# Substitutions in a nanobody designed against a Rhodococcus DUF3263 protein

The target was the DUF3263 domain-containing protein from Rhodococcus: MMYSDDDAMLEFAKQWYPYGGGDDSDIFVEFGLPASAYFRRLAKLVEGSRGRRLSPEQIQGIRTVVRFRLARRQTAA

The starting nanobody, numbered sequentially along its chain, was: QVQLVETGGGLVQPGGSLKLSCAASGSVSSIVSRGWYRQAPGKQRELVATMLRSGFTMSEDSVKGRFTISRDNAKNTVYLQMNSLKPEDTAVYYCNADTSLEGFPEYWGQGTQVTVSS

Predicted starting complex, target first:
């Protein structure tokens, strides 16, 4: 498969999942995305063909972080 | 296989404190993260706090500064220290563990009731 932003997002996740997945500002600097958009795409990446190269610990660690970061969505008045 | 047992729930007045415990047994080395969720009547279960294998913790905004997740690795136990309790904290609290076992099963405790009322 050719190089893509998806590969960069997965490599960023491998580095930062042990520490909560990366600060919102770092994610924006790296990818130009809001954190929610990044983690929604990461959720799909970890479950797809690119995720097959991850260890079981990496997969579950990333899933845990994605679940937490997406659950932080707030309803604003 | 992992078994989780919660203890420490109860009835407490507003402003009070409780400490929940979640002891794990079985394939505990497979646990990647431990967390606490809560579910109030008529509401969806919500994530309260989680701890990664690294020890890094994450807490939902409404409980930051009031609830602290911690662990004792020798006892395979995670805790949720709940301070400054409010009536809206009333819920069944569940502990959870995500594992790296085949199939990536997650495990849940039985739940412990926390009631904050005068």
């Amino acid at each position: 498969m050719m190089y893509s932003d998806d590969d960069a997002m997965l490599e960023f996740a491998k580095q930062w999942y042990p520490y909560g997945g990366g600060d919102d500002s770092d994610i924006f600097v790296e990818f130009g995305l809001p954190a929610s958009a990044y983690f929604r795409r990461l959720a799909k990446l970890v479950e797809g063909s690119r995720g097959r190269r991850l260890s079981p610990e990496q997969i579950q660690g990333i899933r845990t972080v994605v679940r937490f970061r997406l659950a932080r969505r707030q309803t604003a008045a | 296989q992992v078994q989780l047992v919660e203890t420490g729930g109860g009835l407490v007045q507003p402003g009070g404190s409780l400490k929940l415990s979640c002891a794990a047994s079985g394939s505990v080395s497979s646990i990647v993260s431990r967390g606490w969720y809560r579910q109030a009547p008529g509401k969806q279960r919500e994530l309260v706090a989680t701890m990664l294998r690294s020890g890094f913790t994450m807490s939902e905004d409404s409980v930051k500064g009031r609830f602290t997740i911690s662990r004792d690795n020798a006892k395979n136990t995670v805790y949720l220290q709940m301070n400054s309790l409010k009536p809206e904290d009333t819920a069944v609290y569940y502990c959870n563990a995500d594992t790296s076992l085949e199939g990536f099963p997650e495990y849940w405790g039985q739940g412990t009731q926390v009631t904050v009322s005068s």

All structures and outcomes here were computed, not measured, and real binding may differ.

## 1. F56L/D98E

Under F56L/D98E, predicted binding was worse than for the starting design, which remained the reference. Binder Phe56, in CDR2, had rested against the target loop at Tyr19 and Gly20. Asp98, in CDR3, had made a hydrogen bond to target Thr64 and a salt bridge to Arg67. Leucine removed a ring and glutamate lengthened the acidic side chain, but the variant could not be placed reliably, leaving the cause open.

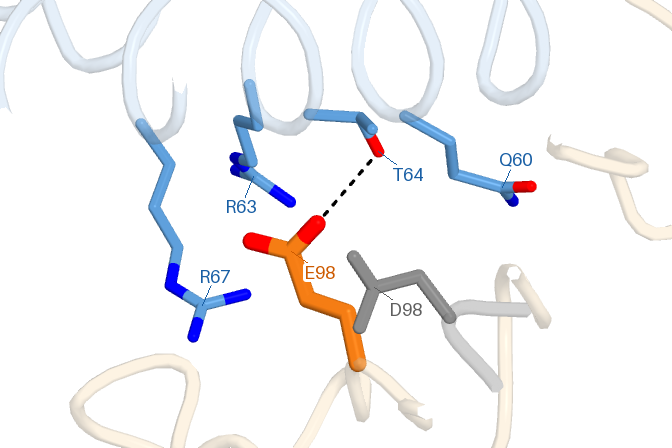
D98E, with the old side chain in gray, the new one in orange, and target Gln60, Arg63, Thr64 and Arg67 in blue. The close-ups each come from a single predicted structure, whose polar contacts are dashed; the text counts only contacts that most of the models share.

## 2. F56I/P105Y

The binder with F56I/P105Y was predicted to be comparable to the reference and was not kept. Its pose shifted, with Ile56 meeting target Pro18 instead of Tyr19 and Gly20. Binder Thr50 and Leu52 gained contacts, perhaps offsetting those lost by Val32 and Ser33 in CDR1. Position 105, in CDR3, made no stable contact as proline or tyrosine.

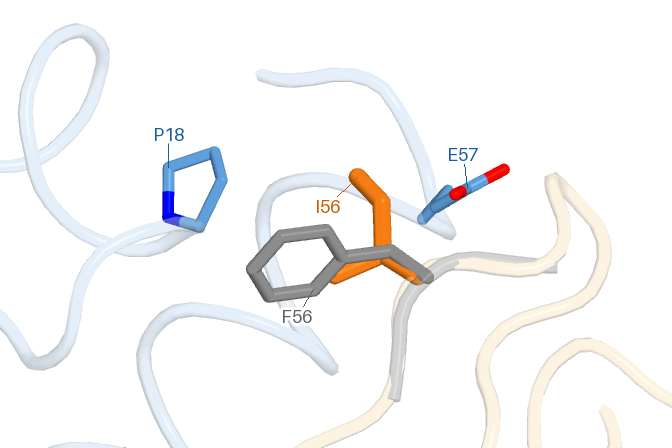
F56I with target Pro18 and Glu57, the old binder overlaid on the new pose.

## 3. F56Y/D98F

The binding prediction for F56Y/D98F was a gain, and this variant became the reference. Binder Tyr56 preserved the packing against target Tyr19 and Gly20. Phe98 exchanged aspartate's polar bonds for packing along target Gln60, Arg63, Thr64 and Arg67. Glutamine and arginine carry nonpolar carbons beneath their polar tips, which may explain why a ring suited this helix, although neither substitution was tested alone. Binder Tyr37 also reached target Arg67, Thr50 met Thr64, and the Phe104 backbone hydrogen-bonded to Gln60.

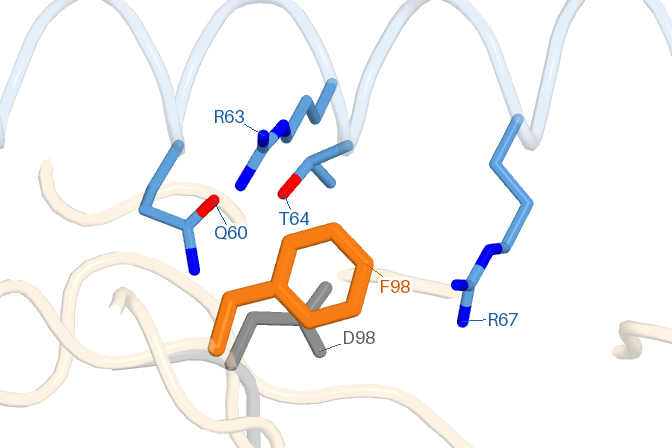
D98F with target Gln60, Arg63, Thr64 and Arg67.

## 4. Y56Q/M58F

When Y56Q/M58F was introduced into the reference, predicted binding declined sharply, and the pair was dropped. In CDR2, Tyr56 had covered target Tyr19 and Gly20, while Met58 had leaned on target Phe68. No dependable pose emerged. Glutamine may have lacked a flat packing surface, or phenylalanine may have been too rigid to replace flexible methionine.

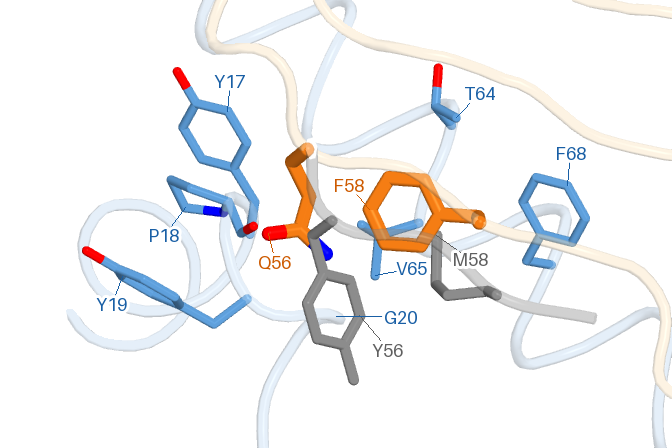
Y56Q/M58F with target residues including Tyr19, Gly20, Val65 and Phe68.

## 5. S54Q/M58Y

After S54Q/M58Y, the binder was expected to bind far more loosely, so the reference stood. Binder Ser54 had hydrogen-bonded to the backbone of target Pro18, and glutamine may have been too long for that role. Tyrosine again put a ring where Met58 had met target Phe68. The pose was too uncertain to check either idea.

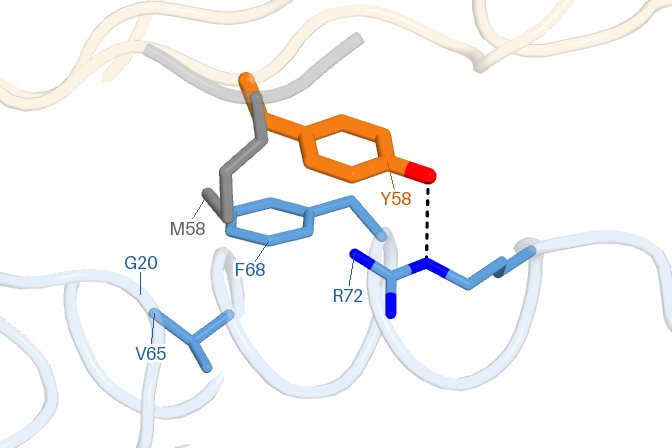
M58Y with target Gly20, Val65, Phe68 and Arg72.

## 6. M58L/F104P

M58L/F104P was computed to be strongly unfavorable and was discarded. Phe104, in CDR3, had packed against target Pro56, Ile59 and Gln60, with a backbone hydrogen bond to Gln60. Proline restricts the backbone and lacks an amide hydrogen, so it may have disrupted this arrangement. Leucine also introduced branching where Met58 had touched target Phe68. The new contacts could not be assigned with confidence.

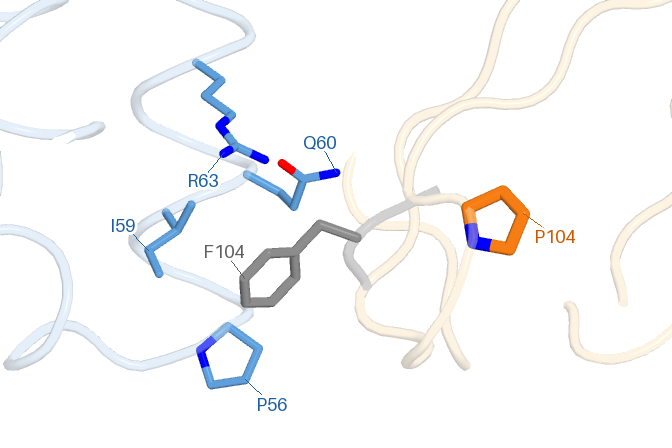
F104P with target Pro56, Ile59, Gln60 and Arg63, the variant overlaid on the earlier design's pose.

## 7. F98Y/F104Y

Under F98Y/F104Y, modelled binding was worse, and both phenylalanines stayed. The two CDR3 rings kept their packing, and Tyr98 added a hydrogen bond to target Arg67. Framework Asp61 lost its salt bridge to target Arg72, though the like-charged binder Lys64 also left that arginine's vicinity. The contacts did not clearly explain the decline; partly burying the new hydroxyls may have carried a cost.

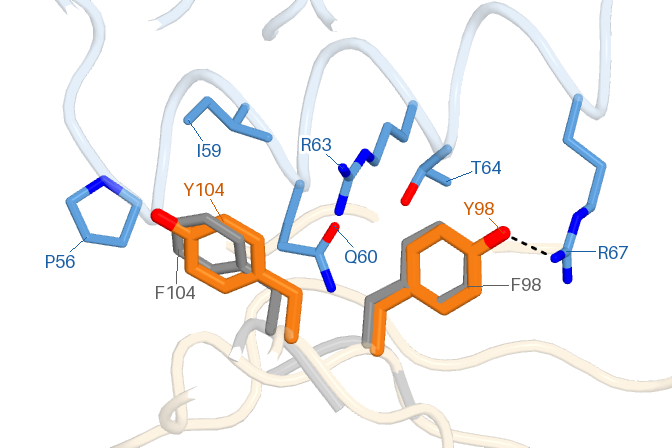
F98Y/F104Y with target Pro56, Ile59, Gln60, Arg63, Thr64 and Arg67.

## 8. R53S/Y56F

The binder with R53S/Y56F was predicted to be weaker than the reference and was set aside. Arg53, in CDR2, had packed against target Glu57 and formed a salt bridge with it, whereas serine offered only a hydrogen bond. Binder Phe56 kept tyrosine's loop contacts, while Phe98 lost touch with target Arg63. The missing charge pair was a plausible cause, though removing the tyrosine hydroxyl may also have mattered.

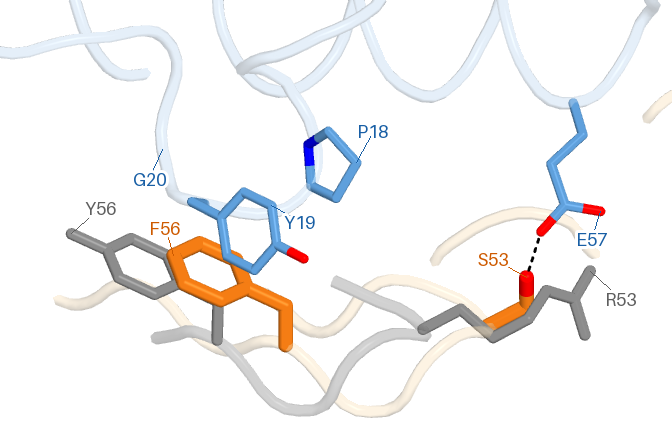
R53S/Y56F with target Pro18, Tyr19, Gly20 and Glu57.

## 9. L52F/S54R

The prediction for L52F/S54R was a large loss of binding, leaving the reference unchanged. Leu52, in CDR2, had sat between Pro18 of the target loop and Thr64 and Val65 of its helix, with binder Ser54 bonded to the Pro18 backbone. Both replacements were larger, suggesting crowding, but no trustworthy pose was available to confirm it.

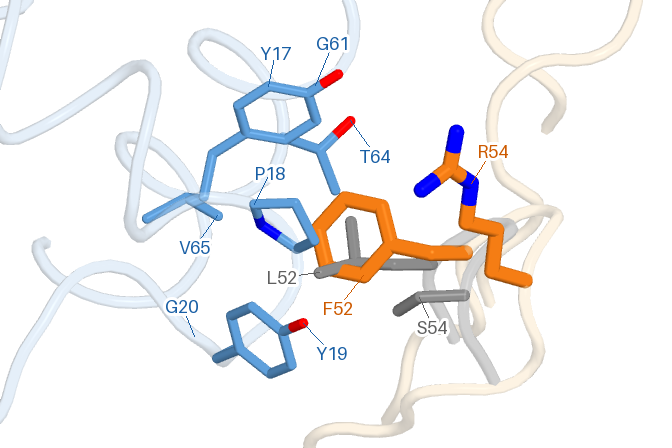
L52F/S54R with target residues including Pro18, Thr64 and Val65.

## 10. Y56K/F98L

When Y56K/F98L was introduced, computed binding fell steeply, and the variant was rejected. It removed both the binder ring on target Tyr19 and Gly20 and the one along the helix from Gln60 to Arg67, and its placement became uncertain. Lysine put a flexible, charged chain at a packing site and leucine offered less surface, so either could have contributed.

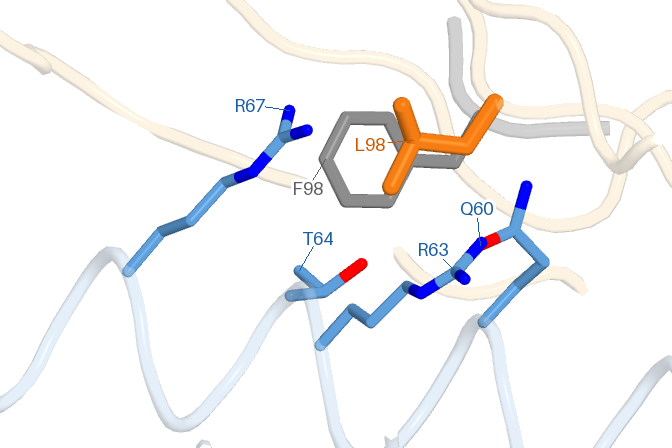
F98L with target Gln60, Arg63, Thr64 and Arg67.

## 11. V32N/M58I

After V32N/M58I, much looser binding was expected, and neither substitution was retained. Val32, in CDR1, had touched target Glu57 and Gln60, but the more polar asparagine kept only Gln60. Binder Ile58 still met target Phe68. Ser33 lost its hydrogen bond and packing with target Thr64, and Tyr37 lost target Arg67, suggesting a poorer fit along the helix.

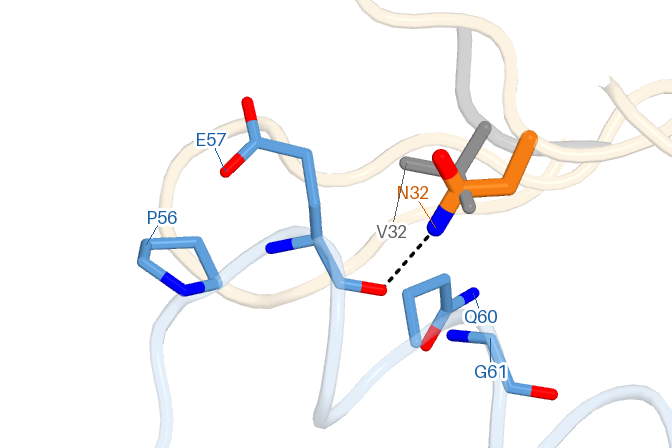
V32N with target Pro56, Glu57, Gln60 and Gly61.

## 12. T50F/S59F

T50F/S59F was predicted to be highly unfavorable and was not adopted. In CDR2, Phe50 contacted target Thr64 and Phe68 just as threonine had, and position 59 only grazed Phe68 before and after. Binder Tyr37 lost its packing against target Arg67. The rings thus added bulk without finding new partners, but these modest contact changes hardly explained so large a decline.

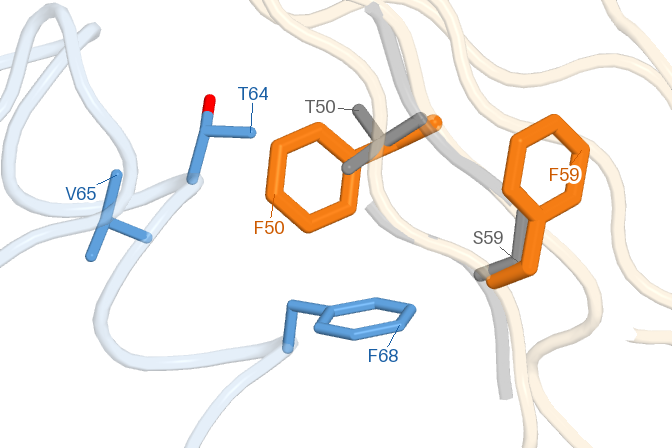
T50F/S59F with target Thr64, Val65 and Phe68.

## 13. R34M/T99A

Under R34M/T99A, predicted binding was better, making this the new reference. Position 34, in CDR1, had no lasting target contact either way, and Ala99, in CDR3, kept threonine's backbone hydrogen bond to target Gln60. Binder Pro105 gained a backbone bond to Gln60 too, while Thr50 lost packing against target Thr64 and Phe68, and Arg53 kept only its salt bridge to Glu57. The benefit may have been indirect, through the shape of the binder's loops.

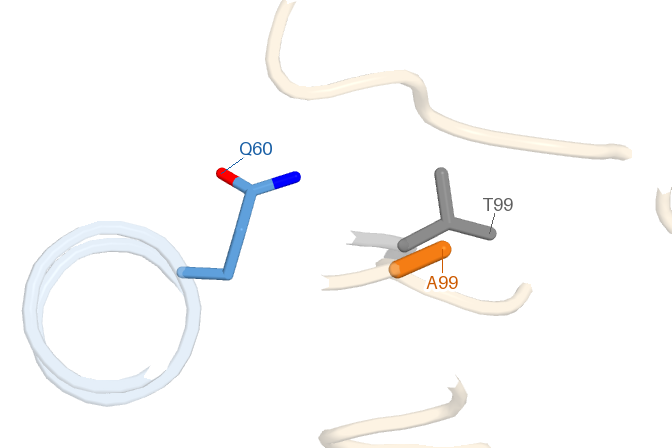
T99A with target Gln60.

## 14. T50N/S54P

The binder with T50N/S54P was modelled as far weaker than the reference and was dropped. Binder Thr50 had only brushed target Thr64, whereas Ser54 had both packed against target Pro18 and bonded to its backbone. Proline cannot donate that hydrogen bond and may have distorted CDR2. With the pose unresolved, a cost from Asn50 also remained possible.

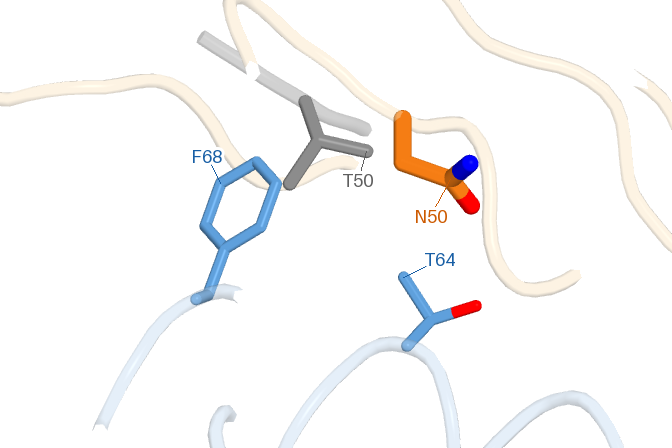
T50N with target Thr64 and Phe68.

## 15. L52Y/R53K

The binding prediction for L52Y/R53K was a heavy loss, so the reference was kept. As in variant 9, a ring replaced binder Leu52 between target Pro18, Thr64 and Val65, and no convincing pose resulted, consistent with limited room. Lysine preserved the charge of binder Arg53, but its shorter reach may have paired less well with target Glu57.

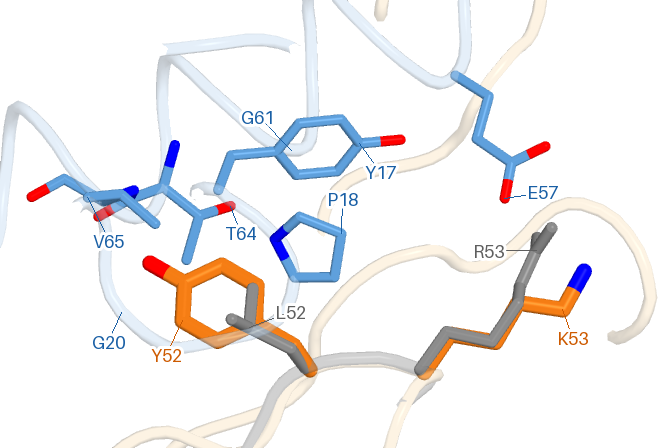
L52Y/R53K with target residues including Pro18, Glu57, Thr64 and Val65, the variant overlaid on the earlier design's pose.

## 16. S54N/S100A

When S54N/S100A was introduced, predicted binding improved, and the variant became the reference. Binder Asn54 kept the hydrogen bond to the backbone of target Pro18, though not serine's packing. Ala100, in CDR3, touched target Pro56 and Glu57 as serine had, and Leu52 lost target Val65. The contacts gave no clear reason for the gain. Asparagine may have suited the loop's geometry, or alanine may have been easier to bury.

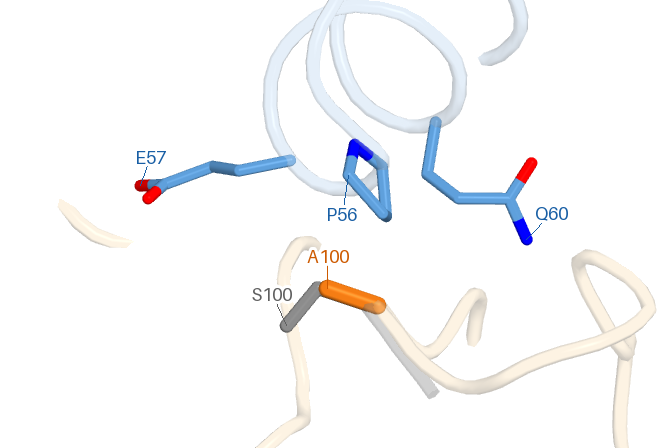
S100A with target Pro56, Glu57 and Gln60.

## 17. F98L/F104I

After F98L/F104I, the binder was expected to bind about as before, and the reference stayed. Binder Leu98 met target Gln60 and Thr64, giving up Arg63 and Arg67. Ile104 kept target Pro56, Ile59 and the backbone bond to Gln60. Binder Tyr37 lost its hold on target Arg67, while Thr50 regained Thr64. Aliphatic side chains therefore seemed adequate here, pointing toward Y56K as the problem in variant 10, although the backgrounds differed.

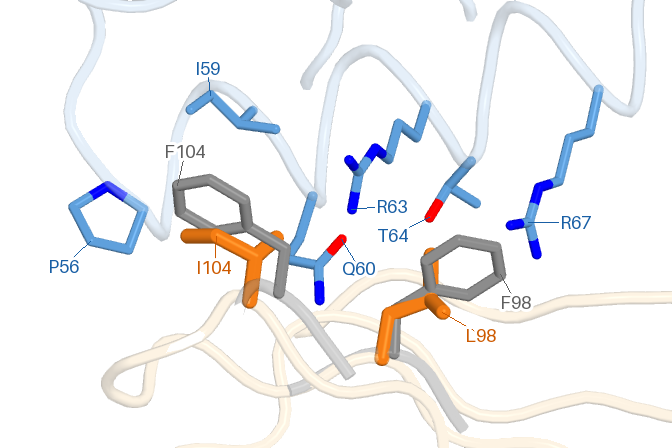
F98L/F104I with target Pro56, Ile59, Gln60, Arg63, Thr64 and Arg67.

## What the predictions favored

The best design was variant 16, which carried R34M/S54N/F56Y/D98F/T99A/S100A and was predicted to bind far better than the start, with a confidently modelled interface. Its sequence was: QVQLVETGGGLVQPGGSLKLSCAASGSVSSIVSMGWYRQAPGKQRELVATMLRNGYTMSEDSVKGRFTISRDNAKNTVYLQMNSLKPEDTAVYYCNAFAALEGFPEYWGQGTQVTVSS

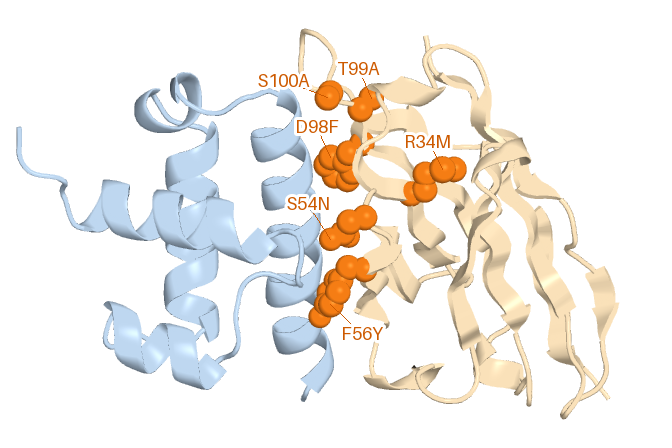
The final complex, with the target in pale blue, the binder in pale orange, and side chains that differ from the start as orange spheres.

Because substitutions came in pairs, preferences at single positions remained inferences. Along the target helix from Pro56 to Arg67, the predictions favored hydrophobic CDR3 side chains: phenylalanine at 98 and 104, with leucine and isoleucine tolerated together, and small alanines at 99 and 100. The CDR3 backbone hydrogen-bonded to target Gln60, against which binder Val32 also packed. Polar support came from binder Ser33 at target Thr64, and from binder Tyr37 and Glu106 at target Arg67.

In CDR2, they favored leucine at 52 between target Pro18 and Thr64, arginine at 53 opposite target Glu57, and a short hydrogen-bond donor at 54 for the Pro18 backbone. Binder Tyr56 covered the target loop and finally also bonded to its Tyr19 backbone, while flexible Met58 and framework Leu47 lay against target Phe68.

The changes to avoid, by these predictions, were rings at binder positions 50 and 52, long side chains or proline at 54, glutamine or lysine at 56, and every tested replacement of Met58. Asparagine at 32 or 50, serine or lysine at 53, proline at 104, and paired tyrosines at 98 and 104 also appeared only in variants expected to bind more weakly.